Engineer: The site centres on a phenylalanine in a target loop, flanked by an aspartate and a proline. The target is an NFACT RNA-binding domain-containing protein from a viral metagenome, and the binder is an antibody Fv.

Target: MYTEVFNGNYHIRLGKKQQENDNIIRTSPQTALWFHLKDFPSAHAVVTNIVKPGVYDKEVIIRAASLVKDNAKQGVNNLQKLSVNYLPIKNVKRTEIPGQVILTKTPKTIHI

Starting design: VH: QVQLVQSGAEVKKPGSSVKVSCKVSGGSIRKGFTNWVRQAPGQGLEWMGRIIAQYGDTNYAQKFQGRVTITADESTSTAYMELSSLRSEDTAVYYCARMVNQSGFNIWGQGTMVTVSS VL: DIQMTQSPSSLSASVGDRVTITCQASQDIKFYLNWYQHKPGKAPNLLISDADTLHTGVPSRFSGSGSGTHFTFTISSLQPEDIATYYCQHDFNINLLTFGQGTKLEIK

Here is the predicted structure of the unmutated complex.
Amino acid sequence: MYTEVFNGNYHIRLGKKQQENDNIIRTSPQTALWFHLKDFPSAHAVVTNIVKPGVYDKEVIIRAASLVKDNAKQGVNNLQKLSVNYLPIKNVKRTEIPGQVILTKTPKTIHI
Amino acid sequence: QVQLVQSGAEVKKPGSSVKVSCKVSGGSIRKGFTNWVRQAPGQGLEWMGRIIAQYGDTNYAQKFQGRVTITADESTSTAYMELSSLRSEDTAVYYCARMVNQSGFNIWGQGTMVTVSS
Amino acid sequence: DIQMTQSPSSLSASVGDRVTITCQASQDIKFYLNWYQHKPGKAPNLLISDADTLHTGVPSRFSGSGSGTHFTFTISSLQPEDIATYYCQHDFNINLLTFGQGTKLEIK
Repeated sequence: MYTEVFNGNYHIRLGKKQQENDNIIRTSPQTALWFHLKDFPSAHAVVTNIVKPGVYDKEVIIRAASLVKDNAKQGVNNLQKLSVNYLPIKNVKRTEIPGQVILTKTPKTIHI
Repeated sequence: QVQLVQSGAEVKKPGSSVKVSCKVSGGSIRKGFTNWVRQAPGQGLEWMGRIIAQYGDTNYAQKFQGRVTITADESTSTAYMELSSLRSEDTAVYYCARMVNQSGFNIWGQGTMVTVSS
Repeated sequence: DIQMTQSPSSLSASVGDRVTITCQASQDIKFYLNWYQHKPGKAPNLLISDADTLHTGVPSRFSGSGSGTHFTFTISSLQPEDIATYYCQHDFNINLLTFGQGTKLEIK
């Protein structure tokens, strides 16, 4: 599992395999922001604001999306303008299949 | 449920070409990527190449470079594999397989038997 | 090119036996290894992804482990319906994917 403190007030966690991805979702606050590639298998990232829960700036969103892209499989991570979906953990439900989720709301998308 | 439906069996002469289709039913060919895998009689599974339909991006195994062309038509949600300059050794079952939002080829076509005989 | 070598090429075992198949990669592929079951006349079936992650609906007698260059696949108690050829396959780099040569499993 990769962890990072960003700008002093954000914790970013990124799963390296399917069980870590499930654990990140299960253990994250409902206000945390979840990130995943739109159209490909990818690591999952979750951002928590430890100072002001539920508040995220553009800079941390770009950082988390970049981490998801950079940790994608070889051959995916060098595609131009990859779409990364993000939305609060409260709208991300795990399924019976490890690492698979169902989104209960339309995610926001950033292109990097 | 997403399914991959392939075109029917073919009998070809050496030196000709074959084009096998793979239709994605109940899903989008834009997501993930589509692979072609073959199995000759008495042999193991052999990866031939793949396409990322959204980008038109292809890669082929070195063994098939110059003889294989993989394409996709997003409007019909169909991938194609064309193998040229056929030889008897190209007699095999050809599968399409997809990796979408999980690792591994979790969705496979039913296979297409291609027989190359003189 | 990443080469995948399976051992053994074939084996016979009795119902109830523990069966172990190994797969060796020619370079470090981290955990990016998948296991498939292939029965005659059917498409291959994904059993395990990412070295150790069981697909939903796959019986719990199947398991996988390993990382780097050495991986194992285990059937804890062999059943008659497990007669098949088993393949390992890496997806470390989606521009070049490789299957192992296969392991043919028979019941004796």

Analyst: All structures and binding effects here are computed, not measured. Numbering runs sequentially along each chain. HC and LC mark the antibody's heavy and light chains, and unmarked residues are the target's. Each design is compared with the reference, the best so far.

Engineer: HC Gln54, in CDR-H2, hydrogen-bonds to Asp39. What does HC Q54K do to binding?

Analyst: It strengthens predicted binding, so this design becomes the reference. The lysine forms a salt bridge with Asp39 and a hydrogen bond to Ser83. A positive charge probably suits the carboxylate better than a neutral amide does.

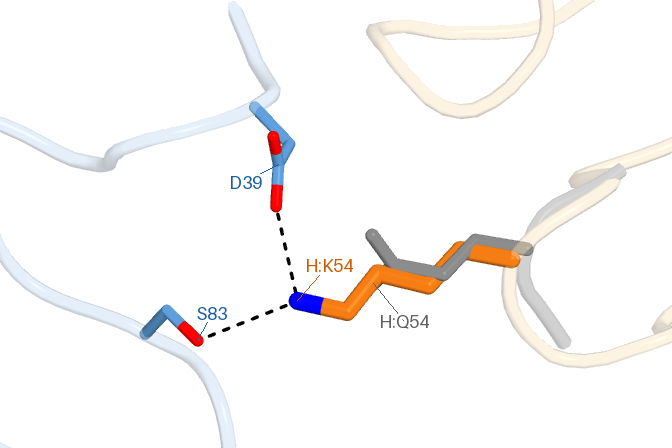
HC Q54K beside Asp39 and Ser83, with the old side chain gray, the new one orange and target residues blue. Only one of the repeated predictions is pictured each time, with dashes for its possible hydrogen bonds; a bond that most other predictions lack is treated as absent in the text.

Engineer: HC Tyr55 rests against Phe40 and Leu79, and LC Asn93, in CDR-L3, against Gln74. Is the variant with HC Y55R and LC N93T predicted to bind more strongly?

Analyst: No, it appears comparable, and the reference stays. The arginine loses Phe40 but keeps Leu79 and hydrogen-bonds to the Gln80 backbone. The threonine still meets Gln74 and bonds to its backbone. Gains and losses may cancel, but neither swap is isolated.

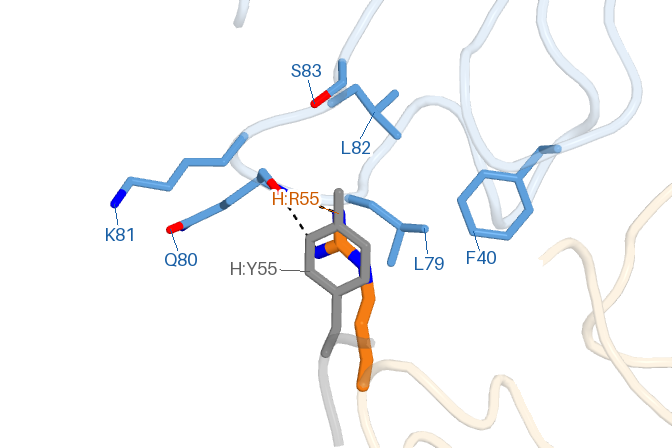
HC Y55R with Phe40, Leu79 and Gln80.

Engineer: Would you expect HC Y55F alone, at that same contact with Phe40 and Leu79, to destabilise the complex?

Analyst: Yes, the complex is predicted to be less stable. Phenylalanine keeps both contacts and adds Leu82, so lost packing is not the explanation. The missing hydroxyl may matter: in the starting design it reaches the Gln80 backbone, though that bond is not steady in the reference.

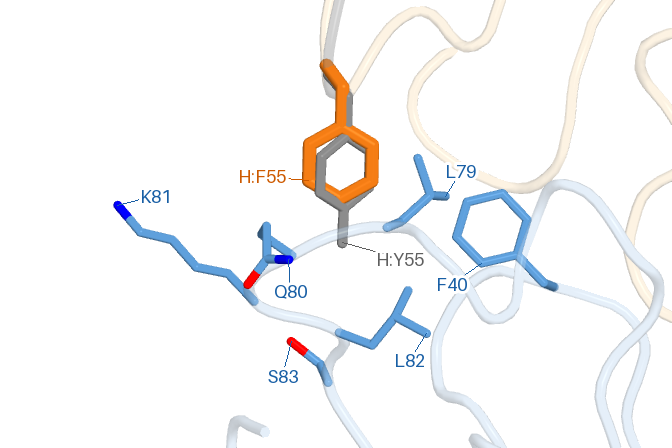
HC Y55F with Phe40, Leu79 and Leu82.

Engineer: LC Asn95 only grazes Gly75. What does LC N95R do when combined with HC Y55F at the Phe40 and Leu79 patch?

Analyst: The pair weakens predicted binding. The phenylalanine packs as it did alone, and the arginine also just brushes Gly75. HC Y55F could account for the loss, and the added charge does not rescue it.

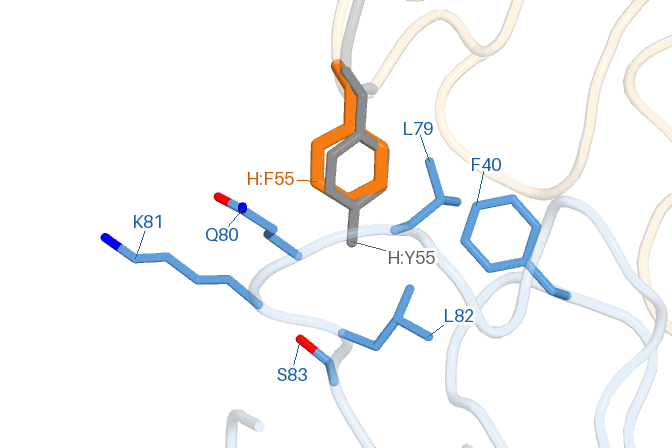
HC Y55F, from the paired design, with Phe40, Leu79 and Leu82.

Engineer: HC Gln102, in CDR-H3, hydrogen-bonds to the Pro98 backbone. Is the HC Q102K variant predicted to bind more strongly?

Analyst: No, it looks about the same, so the swap is not kept. Lysine gives up that bond and lies only loosely near Pro41 and Ile97, which suggests the bond contributes little.

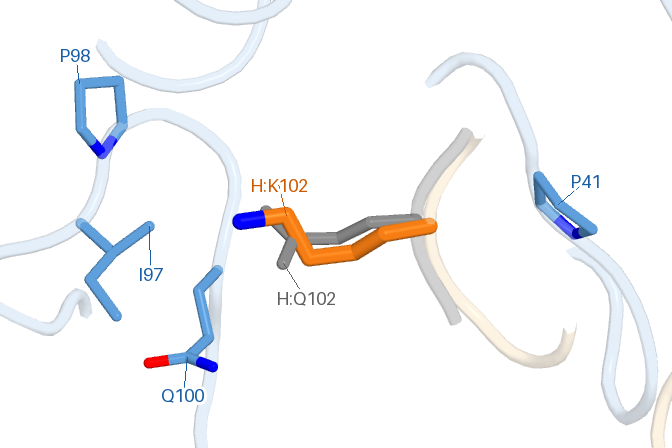
HC Q102K with Pro41, Ile97 and Pro98.

Engineer: Would you expect HC Y55T, replacing the ring against Phe40 and Leu79, to destabilise the complex?

Analyst: Yes, lower stability is predicted. Threonine makes no lasting target contact, and the bond from HC Lys54 to Ser83 goes too. It has a hydroxyl, but is probably too short to reach the patch. New bonds from HC Asn101 do not appear to compensate.

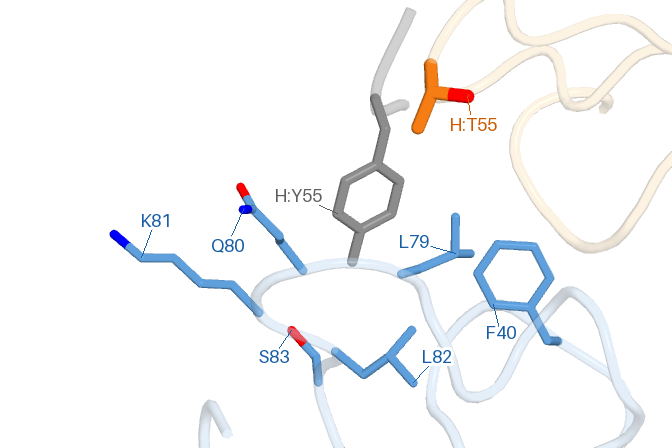
HC Y55T with Phe40, Leu79 and Ser83.

Engineer: LC Asp52, in CDR-L2, forms a salt bridge with Lys17. What does LC D52Y do to binding?

Analyst: Nothing notable; predicted binding holds steady, and the reference is unchanged. Tyrosine finds no stable partner, and nearby LC Thr53 and LC Thr56 lose their packing as well. This edge of the interface seems to carry little weight.

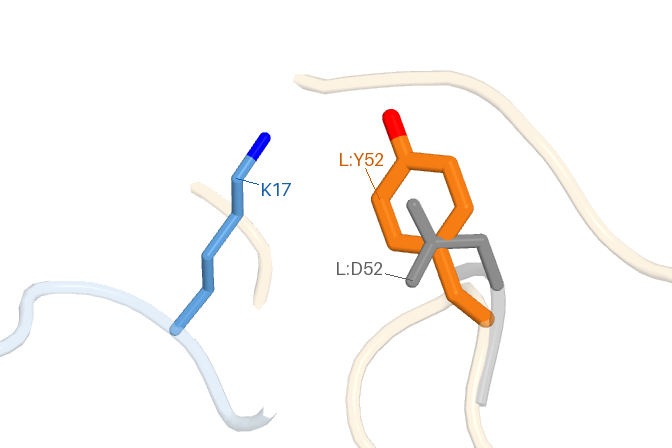
LC D52Y beside Lys17.

Engineer: HC Ile52, in CDR-H2, sits against Phe40 and Leu79. Is the HC I52V variant predicted to bind more strongly?

Analyst: No, it appears to bind more weakly. Valine, one carbon smaller, keeps Phe40 but no longer reaches Leu79. It probably leaves a gap in the hydrophobic patch, which new contacts from HC Lys31, HC Tyr55 and HC Asp57 fail to offset.

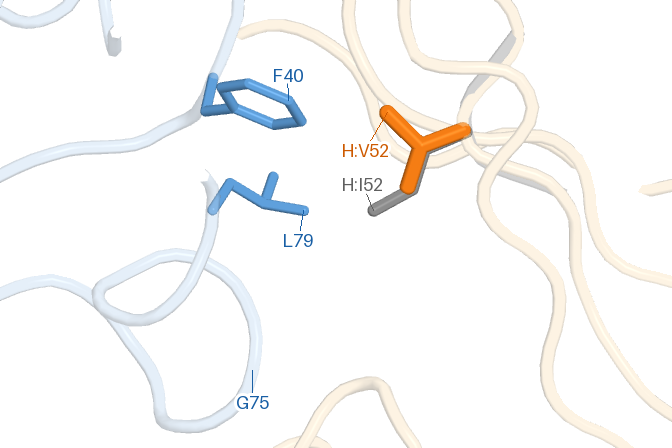
HC I52V with Phe40, Gly75 and Leu79.

Engineer: Would you expect HC Y55A, where tyrosine covers Phe40 and Leu79, to destabilise the complex?

Analyst: Yes, the modelled complex is destabilised. Alanine has no steady contact, and HC Lys54 again loses Ser83. The tyrosine may both cover the patch and help position its neighbour.

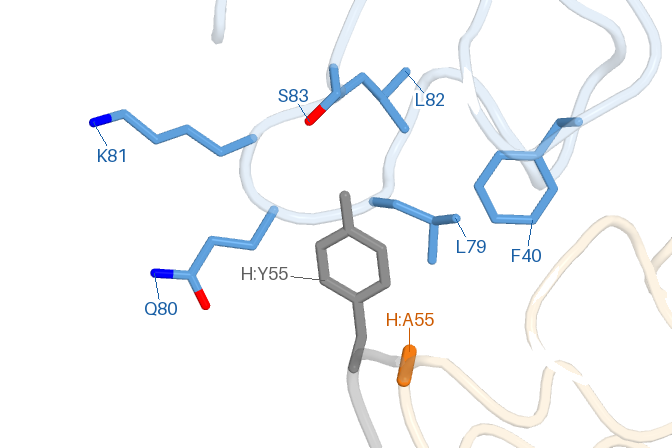
HC Y55A with Phe40, Leu79 and Ser83.

Engineer: HC Gly32, in CDR-H1, makes a backbone-to-backbone hydrogen bond with Asp39. What does HC G32S do to binding?

Analyst: It weakens predicted binding sharply. The backbone bond is gone, serine hardly meets Asp39, and HC Met99 comes away from Pro41. Such a close approach probably needs glycine's lack of a side chain, or a backbone shape that glycine adopts easily.

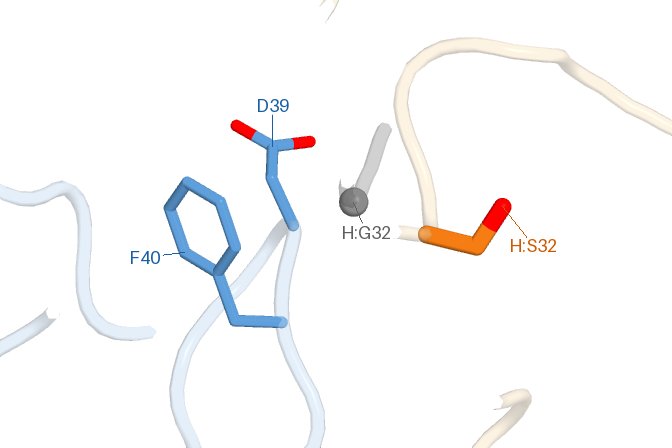
HC G32S with Asp39 and Phe40.

Engineer: HC Gln102 bonds to the Pro98 backbone. LC Ile94 lies against Lys73, Gly75 and Val76, with a backbone bond to Gln74. Is the variant with HC Q102F and LC I94V predicted to bind more strongly?

Analyst: No, it appears weaker. The phenylalanine only skims Gln18, Pro41 and Gln100. The valine keeps the backbone bond but loses Val76. Thinner packing there is a plausible cause, though either swap could be responsible.

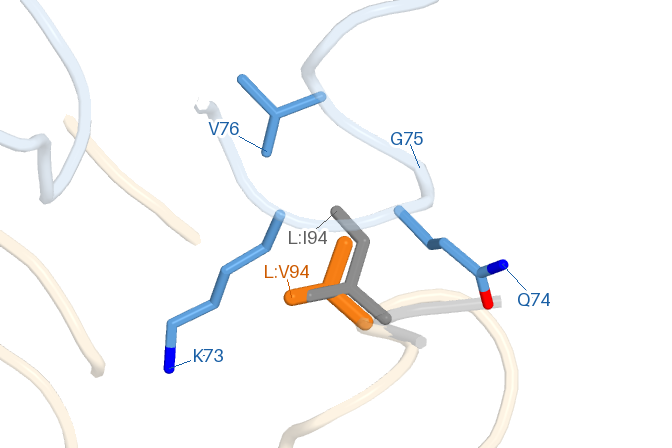
LC I94V with Lys73, Gln74, Gly75 and Val76.

Engineer: Would you expect HC I52F, in place of the isoleucine against Phe40 and Leu79, to destabilise the complex?

Analyst: Yes, and the predicted loss is large. No reliable bound arrangement emerges, so there are no new contacts to read. The ring may be too bulky for the space. With valine also faring worse, this position seems to need a close fit.

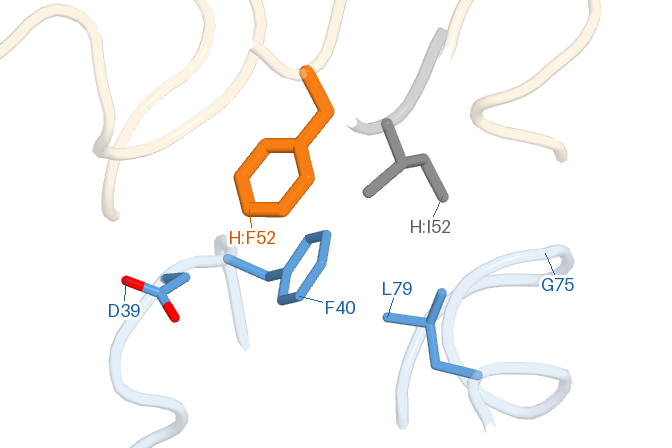
HC I52F with Asp39, Phe40, Gly75 and Leu79.

Engineer: In CDR-H3, HC Met99 contacts Pro41 and Lys73, and HC Ser103 hydrogen-bonds to Lys73. What do HC M99H and HC S103Y do together?

Analyst: They strengthen predicted binding, and both enter the reference. The histidine keeps only Pro41. The tyrosine packs against Pro41 and Lys73 and hydrogen-bonds to the Pro41 backbone. Aromatic rings suit proline and the aliphatic stem of lysine, which may explain the gain, but the credit belongs to the pair.

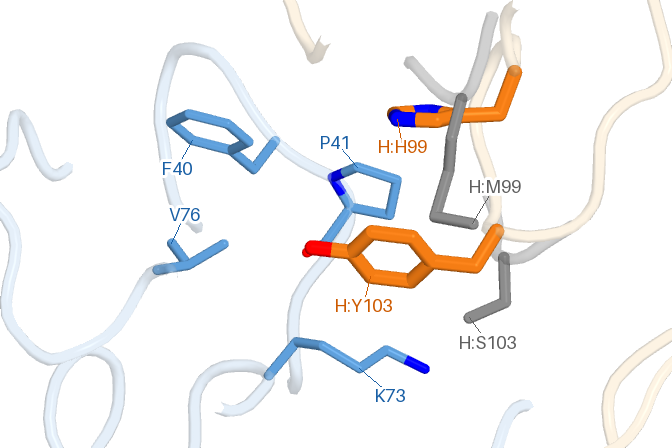
HC S103Y and HC M99H with Phe40, Pro41, Lys73 and Val76.

Engineer: LC Ile94 spans Lys73 to Val76, while LC Asn95 just skirts Gly75. Is the variant with LC I94L and LC N95L predicted to bind more strongly?

Analyst: No, it appears to bind more weakly. LC Leu94 keeps Lys73 and the Gln74 backbone bond but loses Gly75 and Val76. LC Leu95 picks up Gln74 and Gly75, while HC His99 leaves Pro41. Isoleucine's shape may fit this loop better, although the swaps cannot be separated.

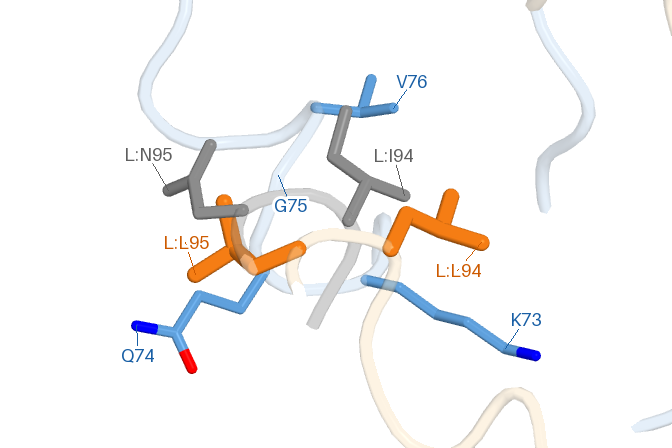
LC I94L and LC N95L with Lys73, Gln74, Gly75 and Val76.

Engineer: In the current reference, HC Gln102 hydrogen-bonds to Gln18. Would you expect HC Q102T to destabilise the complex?

Analyst: No, the complex is predicted to be more stable, and this becomes the reference. Threonine drops the bond and only brushes Pro41, while HC Asp57 gains packing against Leu79. These contacts do not clearly explain the gain. A shorter, branched side chain might steady CDR-H3.

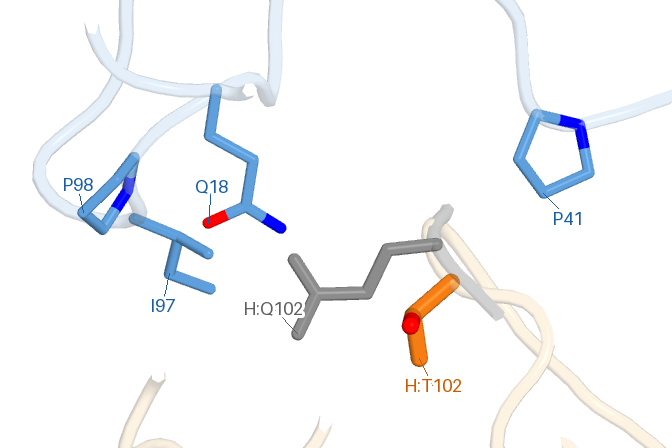
HC Q102T with Gln18, Pro41, Ile97 and Pro98.

Engineer: HC Tyr55 now bonds to the Lys81 backbone as well as covering Phe40 and Leu79. What does HC Y55S do to binding?

Analyst: It weakens predicted binding. Serine makes no persistent contact. HC Lys31 loses its salt bridge to Asp39, HC Lys54 loses Ser83, and HC Asp57 loses Leu79. As with threonine, a hydroxyl without reach seems insufficient.

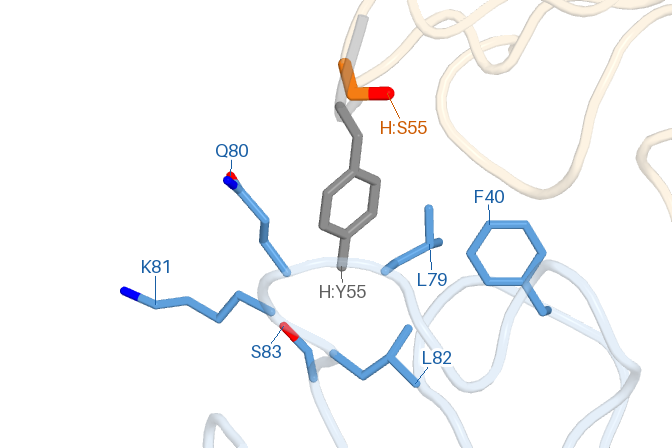
HC Y55S with Phe40, Leu79, Lys81 and Ser83.

Engineer: Which design comes out best overall?

Analyst: The one carrying HC Q54K, HC M99H, HC Q102T and HC S103Y, with the LC unchanged. It is predicted to bind far better than the start, with a confidently modelled interface.

Final design: VH: QVQLVQSGAEVKKPGSSVKVSCKVSGGSIRKGFTNWVRQAPGQGLEWMGRIIAKYGDTNYAQKFQGRVTITADESTSTAYMELSSLRSEDTAVYYCARHVNTYGFNIWGQGTMVTVSS VL: DIQMTQSPSSLSASVGDRVTITCQASQDIKFYLNWYQHKPGKAPNLLISDADTLHTGVPSRFSGSGSGTHFTFTISSLQPEDIATYYCQHDFNINLLTFGQGTKLEIK

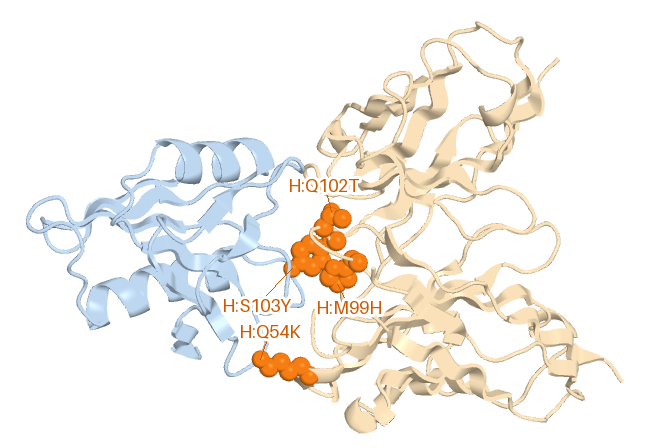
The whole final complex, with the target pale blue, the binder pale orange and side chains that differ from the start as orange spheres.

Engineer: So what does this target want from a binder?

Analyst: The predictions favor a close fit around the loop from Asp39 to Pro41. Asp39 takes a backbone bond from HC Gly32 and positive charge from HC Lys54, joined by HC Lys31. Phe40 and Leu79 favor isoleucine at HC 52 and, at HC 55, a long side chain with a polar tip. Tyrosine serves there, and arginine holds level in a paired design.

Around Pro41 and Lys73, the predictions favor HC His99 with HC Tyr103, and threonine at nearby HC 102. The loop from Lys73 to Val76 is held by the LC Asp91 salt bridge and by LC Ile94, whose replacements fare worse, though only in pairs. The salt bridge to Lys17 looks dispensable.

The predictions argue against adding a side chain at HC 32, shrinking or enlarging HC Ile52, and putting a short residue or phenylalanine at HC 55.